# Shaping a minibinder for a Rhodococcus polyketide cyclase

The binder covers a patch of the target where helices meet loops and a short stretch of strand, and where leucines and prolines lie among serines and acidic side chains. The target is a Rhodococcus protein of the polyketide cyclase / dehydrase and lipid transport family, and the binder is a helical miniprotein of 68 residues. All structures and outcomes here are computed predictions, and real binding may differ.

Target sequence: MRFLENHSRHGSNSHLRPMNQLKEKQMSSLRAEILIDAKPDRVWEVVSDAATISEWYPLISRSHLDSNGVRHIELSDGSRLEEKIVTSNEFLRRFQYRIQGGDLPVEHHLGTIDVIPIEDKTLVVYSSEITPDNLALLVDSAVKDALVGLRDVTTRTETPAALGN

Starting binder sequence: PSPEERERRRRTEIVKRFLLDIYKREHVRSGGNDPAVEREIRRKIQMFIDFFNVPQEEYEDMVREVMG

Computed backbone of the complex, before any changes:
Amino acid sequence: MRFLENHSRHGSNSHLRPMNQLKEKQMSSLRAEILIDAKPDRVWEVVSDAATISEWYPLISRSHLDSNGVRHIELSDGSRLEEKIVTSNEFLRRFQYRIQGGDLPVEHHLGTIDVIPIEDKTLVVYSSEITPDNLALLVDSAVKDALVGLRDVTTRTETPAALGN
Amino acid sequence: PSPEERERRRRTEIVKRFLLDIYKREHVRSGGNDPAVEREIRRKIQMFIDFFNVPQEEYEDMVREVMG
């Protein structure tokens, strides 16, 4: 019926906020990565098992996934998060989730973990979109901490139950 | 103090608690004696102070909590 040309101009600069409002309203787009000496399928197995994130993510003490695809998180201080699983794509090895509730002051969030084969190793790229942007330091720090935890779990040779090593 | 200011302070304390926990882990992973890691931790603590308008007087206490 009516075609509105204004929809195609979503990036209009007239919507930019004044500088003094940047600390709490501006979205941050963050990216961290790690190269893991483990097979992509092993890394993807750990990442895509949404319910057991507490086994590798250091800030998370308990986790479970309910029948509606909502992941329930208890953080190390007892704080709670609810996360909606948005994407679990086996072909891309892409996992995405959103914080949708809980005790952290998140307005908008999207977390993306991409598991990418590179020769005989695995590149993991962990991207985050977050508002308000004053949470960017926490999110960036937590993600980098988590990537180390993921590497530790996927490359640990001292786990006696796994392979008898 | 307004309801908005109280909520802002609450959010700041939550963020601080988690950042210091993460930085303690970074410090321990480095063996506790890596000058480059220590400098990065100090830089990130200063970034937290700047982003959340935390009194500069808290800097030394936060560093001590992370690195002893």
């Amino acid at each position: 019926m009516r075609f509105l040309e204004n929809h195609s101009r979503h990036g209009s600069n007239s919507h930019l906020r004044p500088m003094n409002q940047l600390k709490e309203k501006q979205m941050s787009s963050l990216r961290a990565e790690i190269l893991i000496d483990a097979k992509p399928d092993r890394v993807w197995e750990v990442v895509s098992d949404a319910a057991t994130i507490s086994e590798w993510y250091p800030l998370i003490s308990r986790s479970h996934l309910d029948s509606n695809g909502v992941r329930h998180i208890e953080l190390s201080d007892g704080s709670r998060l609810e996360e909606k699983i948005v994407t679990s794509n086996e072909f891309l090895r892409r996992f995405q989730y959103r914080i949708q509730g809980g005790d952290l002051p998140v307005e908008h969030h999207l977390g993306t973990i991409d598991v990418i084969p590179i020769e005989d190793k695995t590149l993991v790229v962990y991207s985050s979109e977050i508002t308000p942007d004053n949470l960017a330091l926490l999110v960036d720090s937590a993600v980098k901490d988590a990537l180390v935890g993921l590497r530790d779990v996927t490359t640990r040779t001292e786990t006696p139950a796994a392979l008898g090593n | 103090p307004s309801p908005e200011e109280r909520e802002r302070r609450r959010r700041t304390e939550i963020v601080k608690r988690f950042l210091l926990d993460i930085y303690k882990r970074e410090h321990v992973r480095s063996g506790g004696n890596d000058p480059a890691v220590e400098r990065e931790i100090r830089r990130k603590i200063q970034m937290f102070i700047d982003f959340f308008n935390v009194p500069q007087e808290e800097y030394e206490d936060m560093v001590r909590e992370v690195m002893g």

The binder's first helix lays Val15, Phe18, Leu19 and Ile22 against target leucines, while its second helix meets target Asn134 and Leu137. Each design is made from, and compared with, the best one so far, called the template. Changes always refer to the binder.

## The leucine patch and its borders

In the event of L19W, affinity for the target will probably fall steeply. Leu19, on the first helix, rests against target Leu137 and Leu138, and with tryptophan there the binder cannot be placed reliably. The double ring is presumably too bulky for this spot.

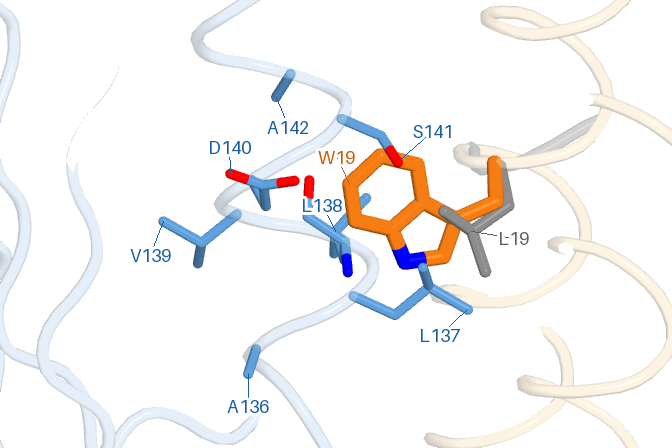
L19W overlaid on the template's pose near target Leu137, Leu138 and Ser141, with the old side chain gray, the new one orange and target residues blue. In every panel, a dashed line is a polar contact in that particular model; the discussion ignores those that don't recur across predictions.

For F52R, the predicted outcome is a large loss of affinity. Phe52, on the second helix, lies against target Asn134, whereas the arginine variant has no dependable binding arrangement. A flexible, charged chain may be a poor substitute for a flat ring.

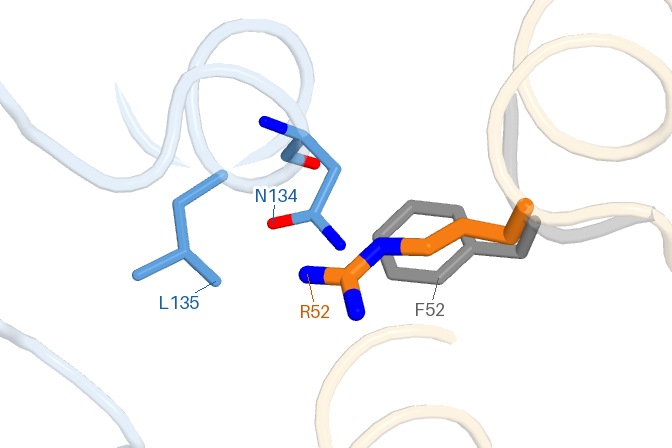
F52R overlaid on the template's pose, beside target Asn134 and Leu135.

The R11A+R17Q design is assessed next, and its modelled binding is much weaker than the template's. On the first helix, Arg11 leans on target Pro105 and Arg17 forms a salt bridge with target Asp77. Neither replacement keeps a stable contact. Elsewhere, binder Met47 leaves target Leu137, while binder Phe18 and Phe51 reach target Leu138 and Asn134 respectively. The loss cannot be assigned to either change alone.

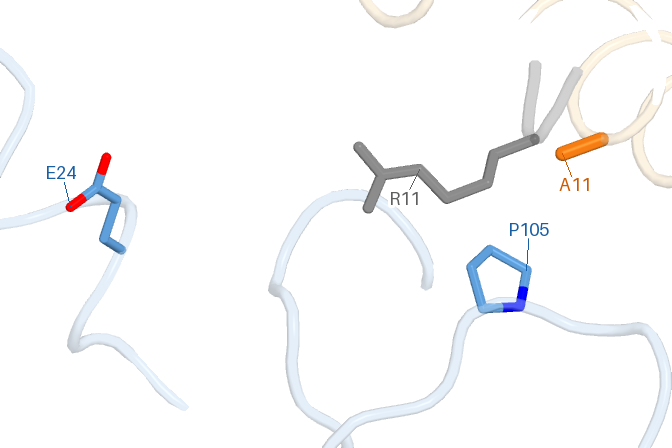
R11A, shown with target Glu24 and Pro105.

With I22V+F51Y, affinity will probably drop sharply. Ile22, on the first helix, nestles among target Leu59, Ser141, Ala142 and Asp145, and Phe51, on the second, covers target Leu137. The variant's placement is uncertain. Valine may underfill its site, or the tyrosine hydroxyl may sit badly beside a leucine.

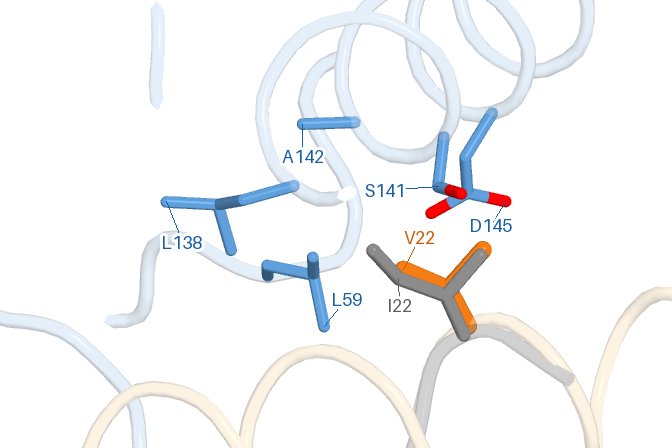
I22V among target Leu59, Ser141, Ala142 and Asp145.

The prediction for L19F is a loss of affinity. Phenylalanine keeps the contact with target Leu137 but gives up Leu138. Together with the tryptophan result, this suggests that an aromatic ring fits binder position 19 less well than a branched aliphatic chain.

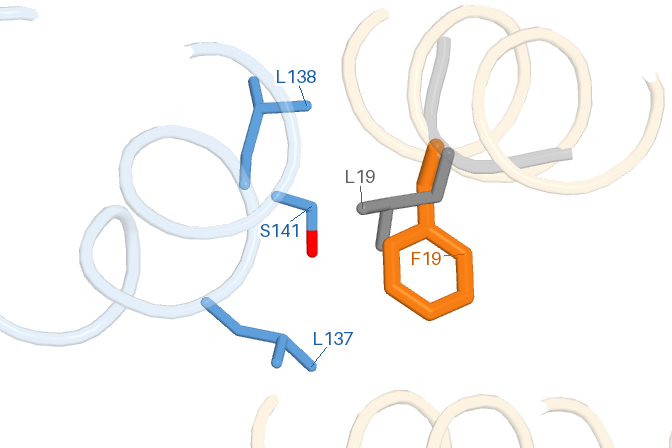
L19F beside target Leu137, Leu138 and Ser141.

## Polar contacts along the first helix

In the R17E+R29K design, computed binding is far weaker than the template's. Binder Arg17 pairs with target Asp77, while binder Arg29 pairs with target Asp145 and touches Val148. No trustworthy complex emerges for the variant. Glutamate would be expected to repel Asp77, although the lysine may share responsibility.

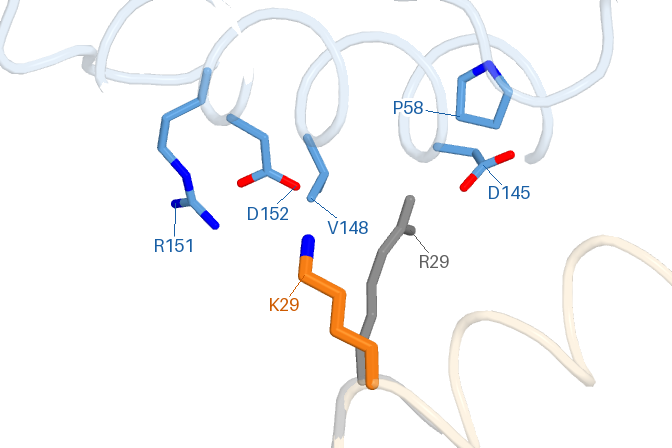
R29K overlaid on the template's pose, near target Asp145, Val148 and Asp152.

Given Y23L, affinity is expected to rise greatly. Binder Tyr23 forms a hydrogen bond with target Ser141, but the leucine has no lasting target contact. Binder Asp21 now meets target Leu59, and binder Leu19 loses target Leu138. These contacts do not readily explain the gain, though removing a bulky ring may let the helix settle differently. This design becomes the template.

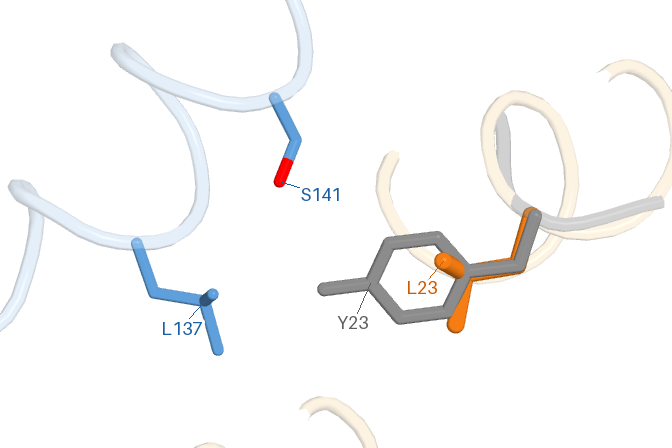
Y23L, shown with target Leu137 and Ser141.

## Around target Asn134, Leu137 and Asp145

For F51I+F52H, the predicted outcome is a gain of affinity. On the second helix, Ile51 retains the phenylalanine's contact with target Leu137 and adds Asn134. Binder His52 still lies against target Asn134 and also forms a hydrogen bond to its backbone. Histidine offers both a ring and polar nitrogens, which plausibly suits this site, but neither change is tested alone. Both join Y23L in the template.

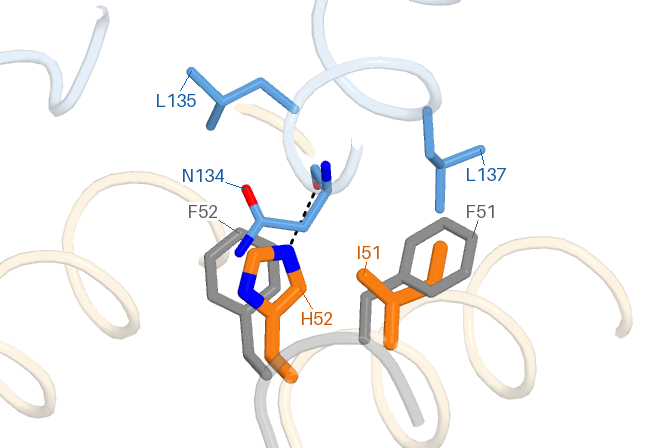
F51I+F52H beside target Asn134, Leu135 and Leu137.

Next comes L19Y+D21F, whose modelled binding falls far below the template's. Binder Tyr19 reaches target Leu138 and Ser141 in addition to Leu137, and binder Val15 and Phe48 gain contacts with target Leu135 and Leu137 respectively. Binder Phe21 stays on target Leu59 but lacks the aspartate's hydrogen bond to target Ser76. That lost bond, or another ring at position 19, may outweigh the added contacts.

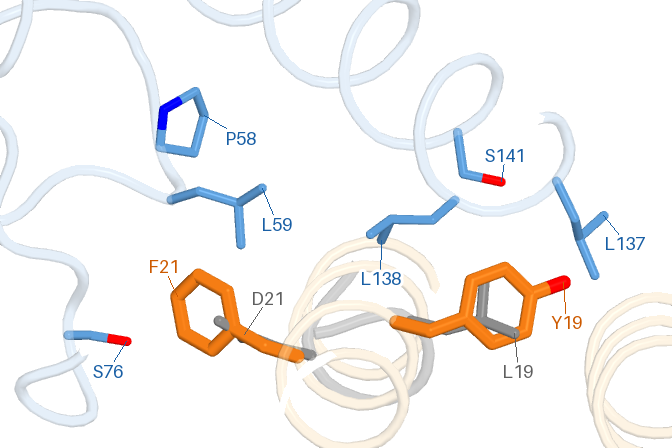
L19Y+D21F with target Leu59, Ser76, Leu137, Leu138 and Ser141.

In the event of R25K, affinity will probably decrease greatly. Arg25, on the first helix, lies across target Pro58 and Asp145 and forms a salt bridge with the latter. Lysine keeps only Pro58, and binder Asp21 slips off target Leu59. Since the charge is unchanged, arginine's reach and broad guanidinium group seem to matter.

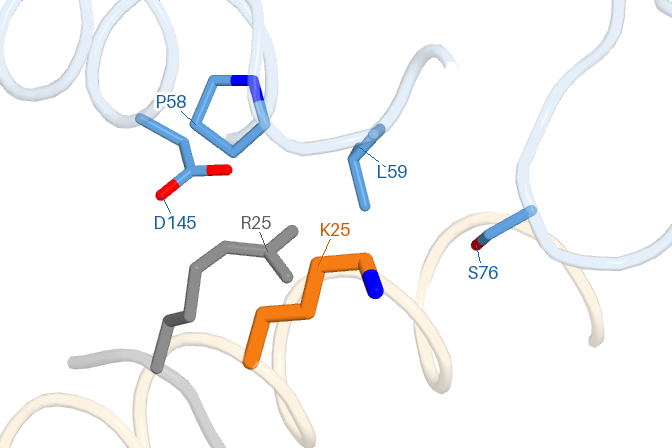
R25K near target Pro58, Leu59 and Asp145.

The forecast for K44L is a large loss of affinity. Lys44, on the second helix, rests on target Leu137, and the leucine variant cannot be positioned with confidence. That contact alone does not explain the result, but the site may need a long, flexible chain with a charged tip.

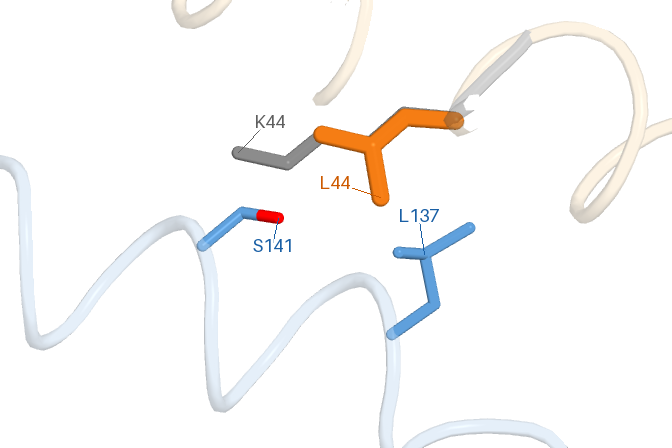
K44L overlaid on the template's pose, by target Leu137 and Ser141.

The L19I+K44R design has predicted binding about level with the template's. Both positions keep touching target Leu137, while the isoleucine adds target Leu138 and the arginine forms a hydrogen bond with target Ser141. These conservative changes appear to be tolerated as a pair, but they are not carried forward.

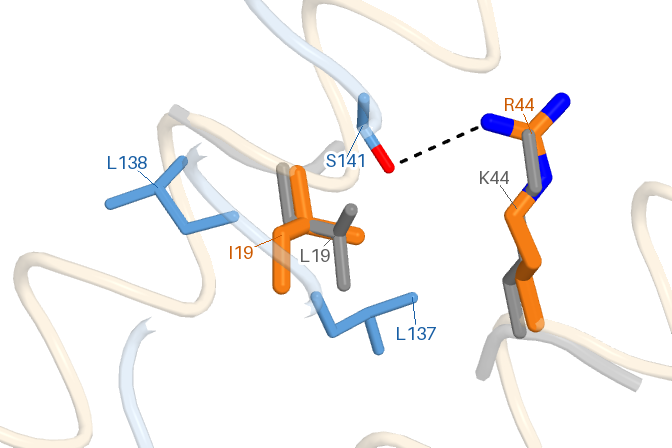
L19I+K44R beside target Leu137, Leu138 and Ser141.

With F48L, affinity is expected to stay roughly where it is. Either side chain at this second-helix position only grazes target Leu137, which may be why the exchange matters little. A new contact between binder Ile14 and target Asp103 brings no evident benefit, and the template keeps Phe48.

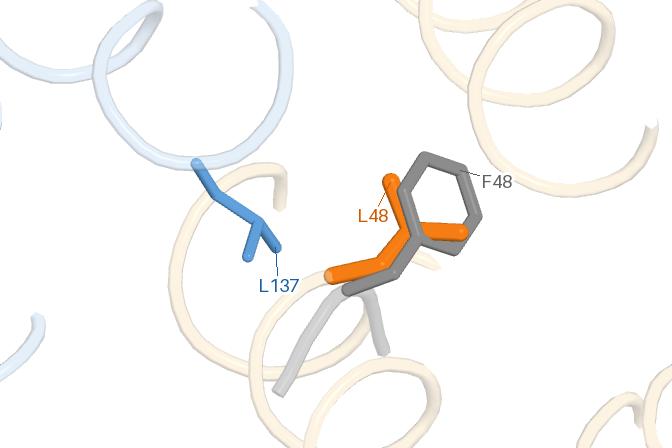
F48L next to target Leu137.

## The target's aspartates and Leu59

For R17L+R29K, the computed outcome is a severe loss of affinity. Binder Leu17 merely brushes target Asp77, where arginine makes a salt bridge. Binder Lys29 stays against target Val148 but moves its salt bridge from target Asp145 to Asp152. Every design that replaces Arg17 fares badly, which suggests that its bridge matters, although each also carries a second change.

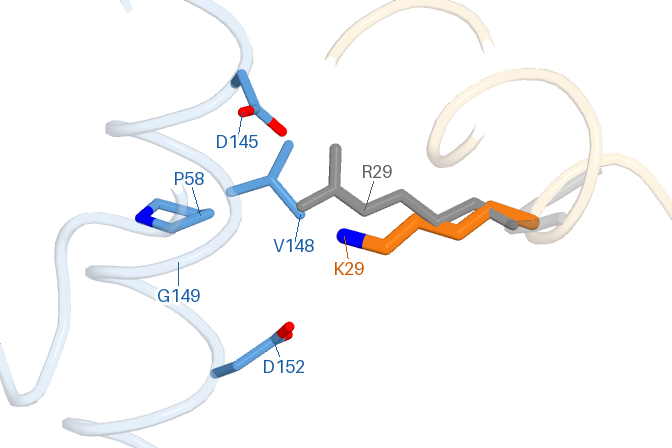
R29K with target Asp145, Val148 and Asp152.

Turning to I22R, modelled binding is much weaker than the template's. Isoleucine fits between target Leu59, Ser141, Ala142 and Asp145, whereas arginine leaves the binder without a convincing position. Despite the nearby acid, this site probably has no room for a long, charged chain.

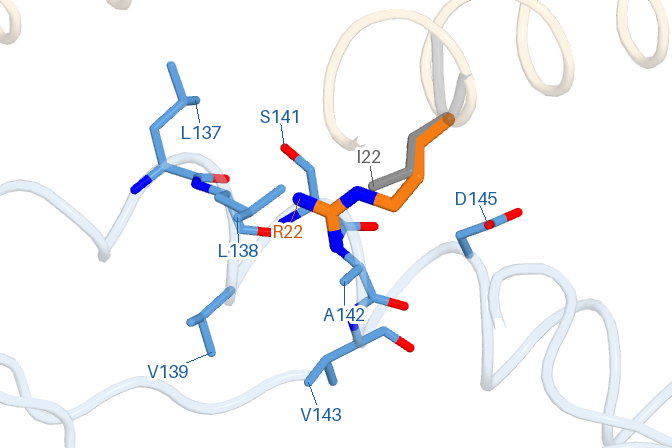
I22R overlaid on the template's pose, near target Ser141, Ala142 and Asp145.

Given F18L, affinity is predicted to increase. In the template, Phe18 of the first helix touches target Leu59, Leu75, Asp77, Ser79 and Leu104. Leucine keeps Leu59, Leu75 and Asp77 and trades the others for target Leu138. A branched chain may nest better among these leucines. The change is kept.

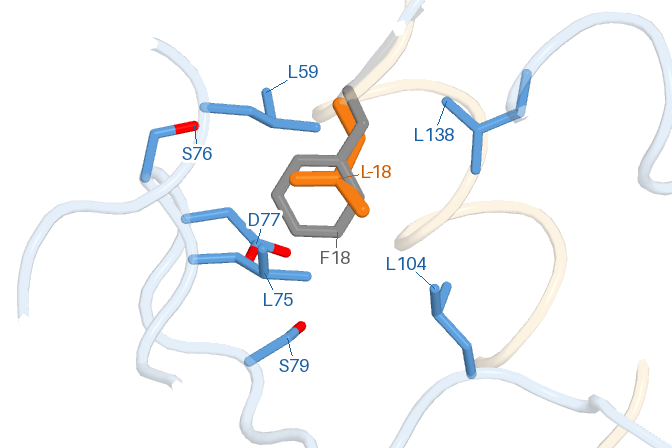
F18L among target Leu59, Leu75, Asp77, Ser79, Leu104 and Leu138.

## The whole interface

The best design of the series is F18L+Y23L+F51I+F52H. Its interface is modelled with confidence, and it is predicted to bind far better than the starting design.

Final binder sequence: PSPEERERRRRTEIVKRLLLDILKREHVRSGGNDPAVEREIRRKIQMFIDIHNVPQEEYEDMVREVMG

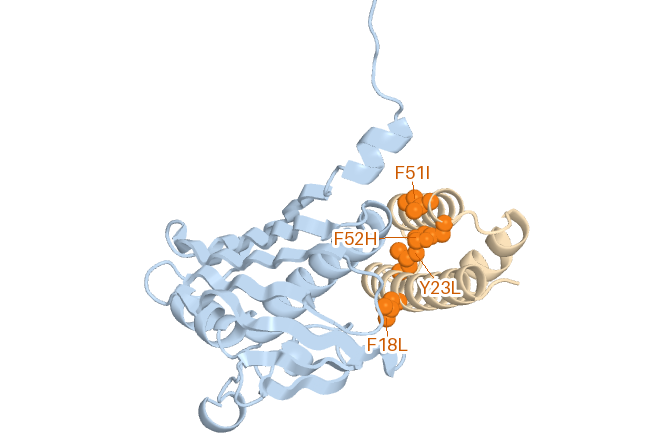
The final complex, with the target pale blue, the binder pale orange and the side chains that differ from the start as orange spheres.

For this target, the predictions favor a first helix with a branched aliphatic center: Leu18, Leu19 and Ile22 against the target's leucines, and leucine in preference to tyrosine at position 23. Around it, they favor keeping binder Arg17 for target Asp77, Arg25 and Arg29 for target Asp145, Arg11 for target Pro105 and Asp21 for target Ser76, though of these only Arg25 is tested alone. On the second helix, they favor Ile51 and His52 together near target Asn134, and a long basic side chain at position 44.

The predictions disfavor aromatic rings at binder position 19, arginine at 22 or 52, leucine at 44 and lysine at 25. Fit appears to count for more than added contacts or a matching charge alone.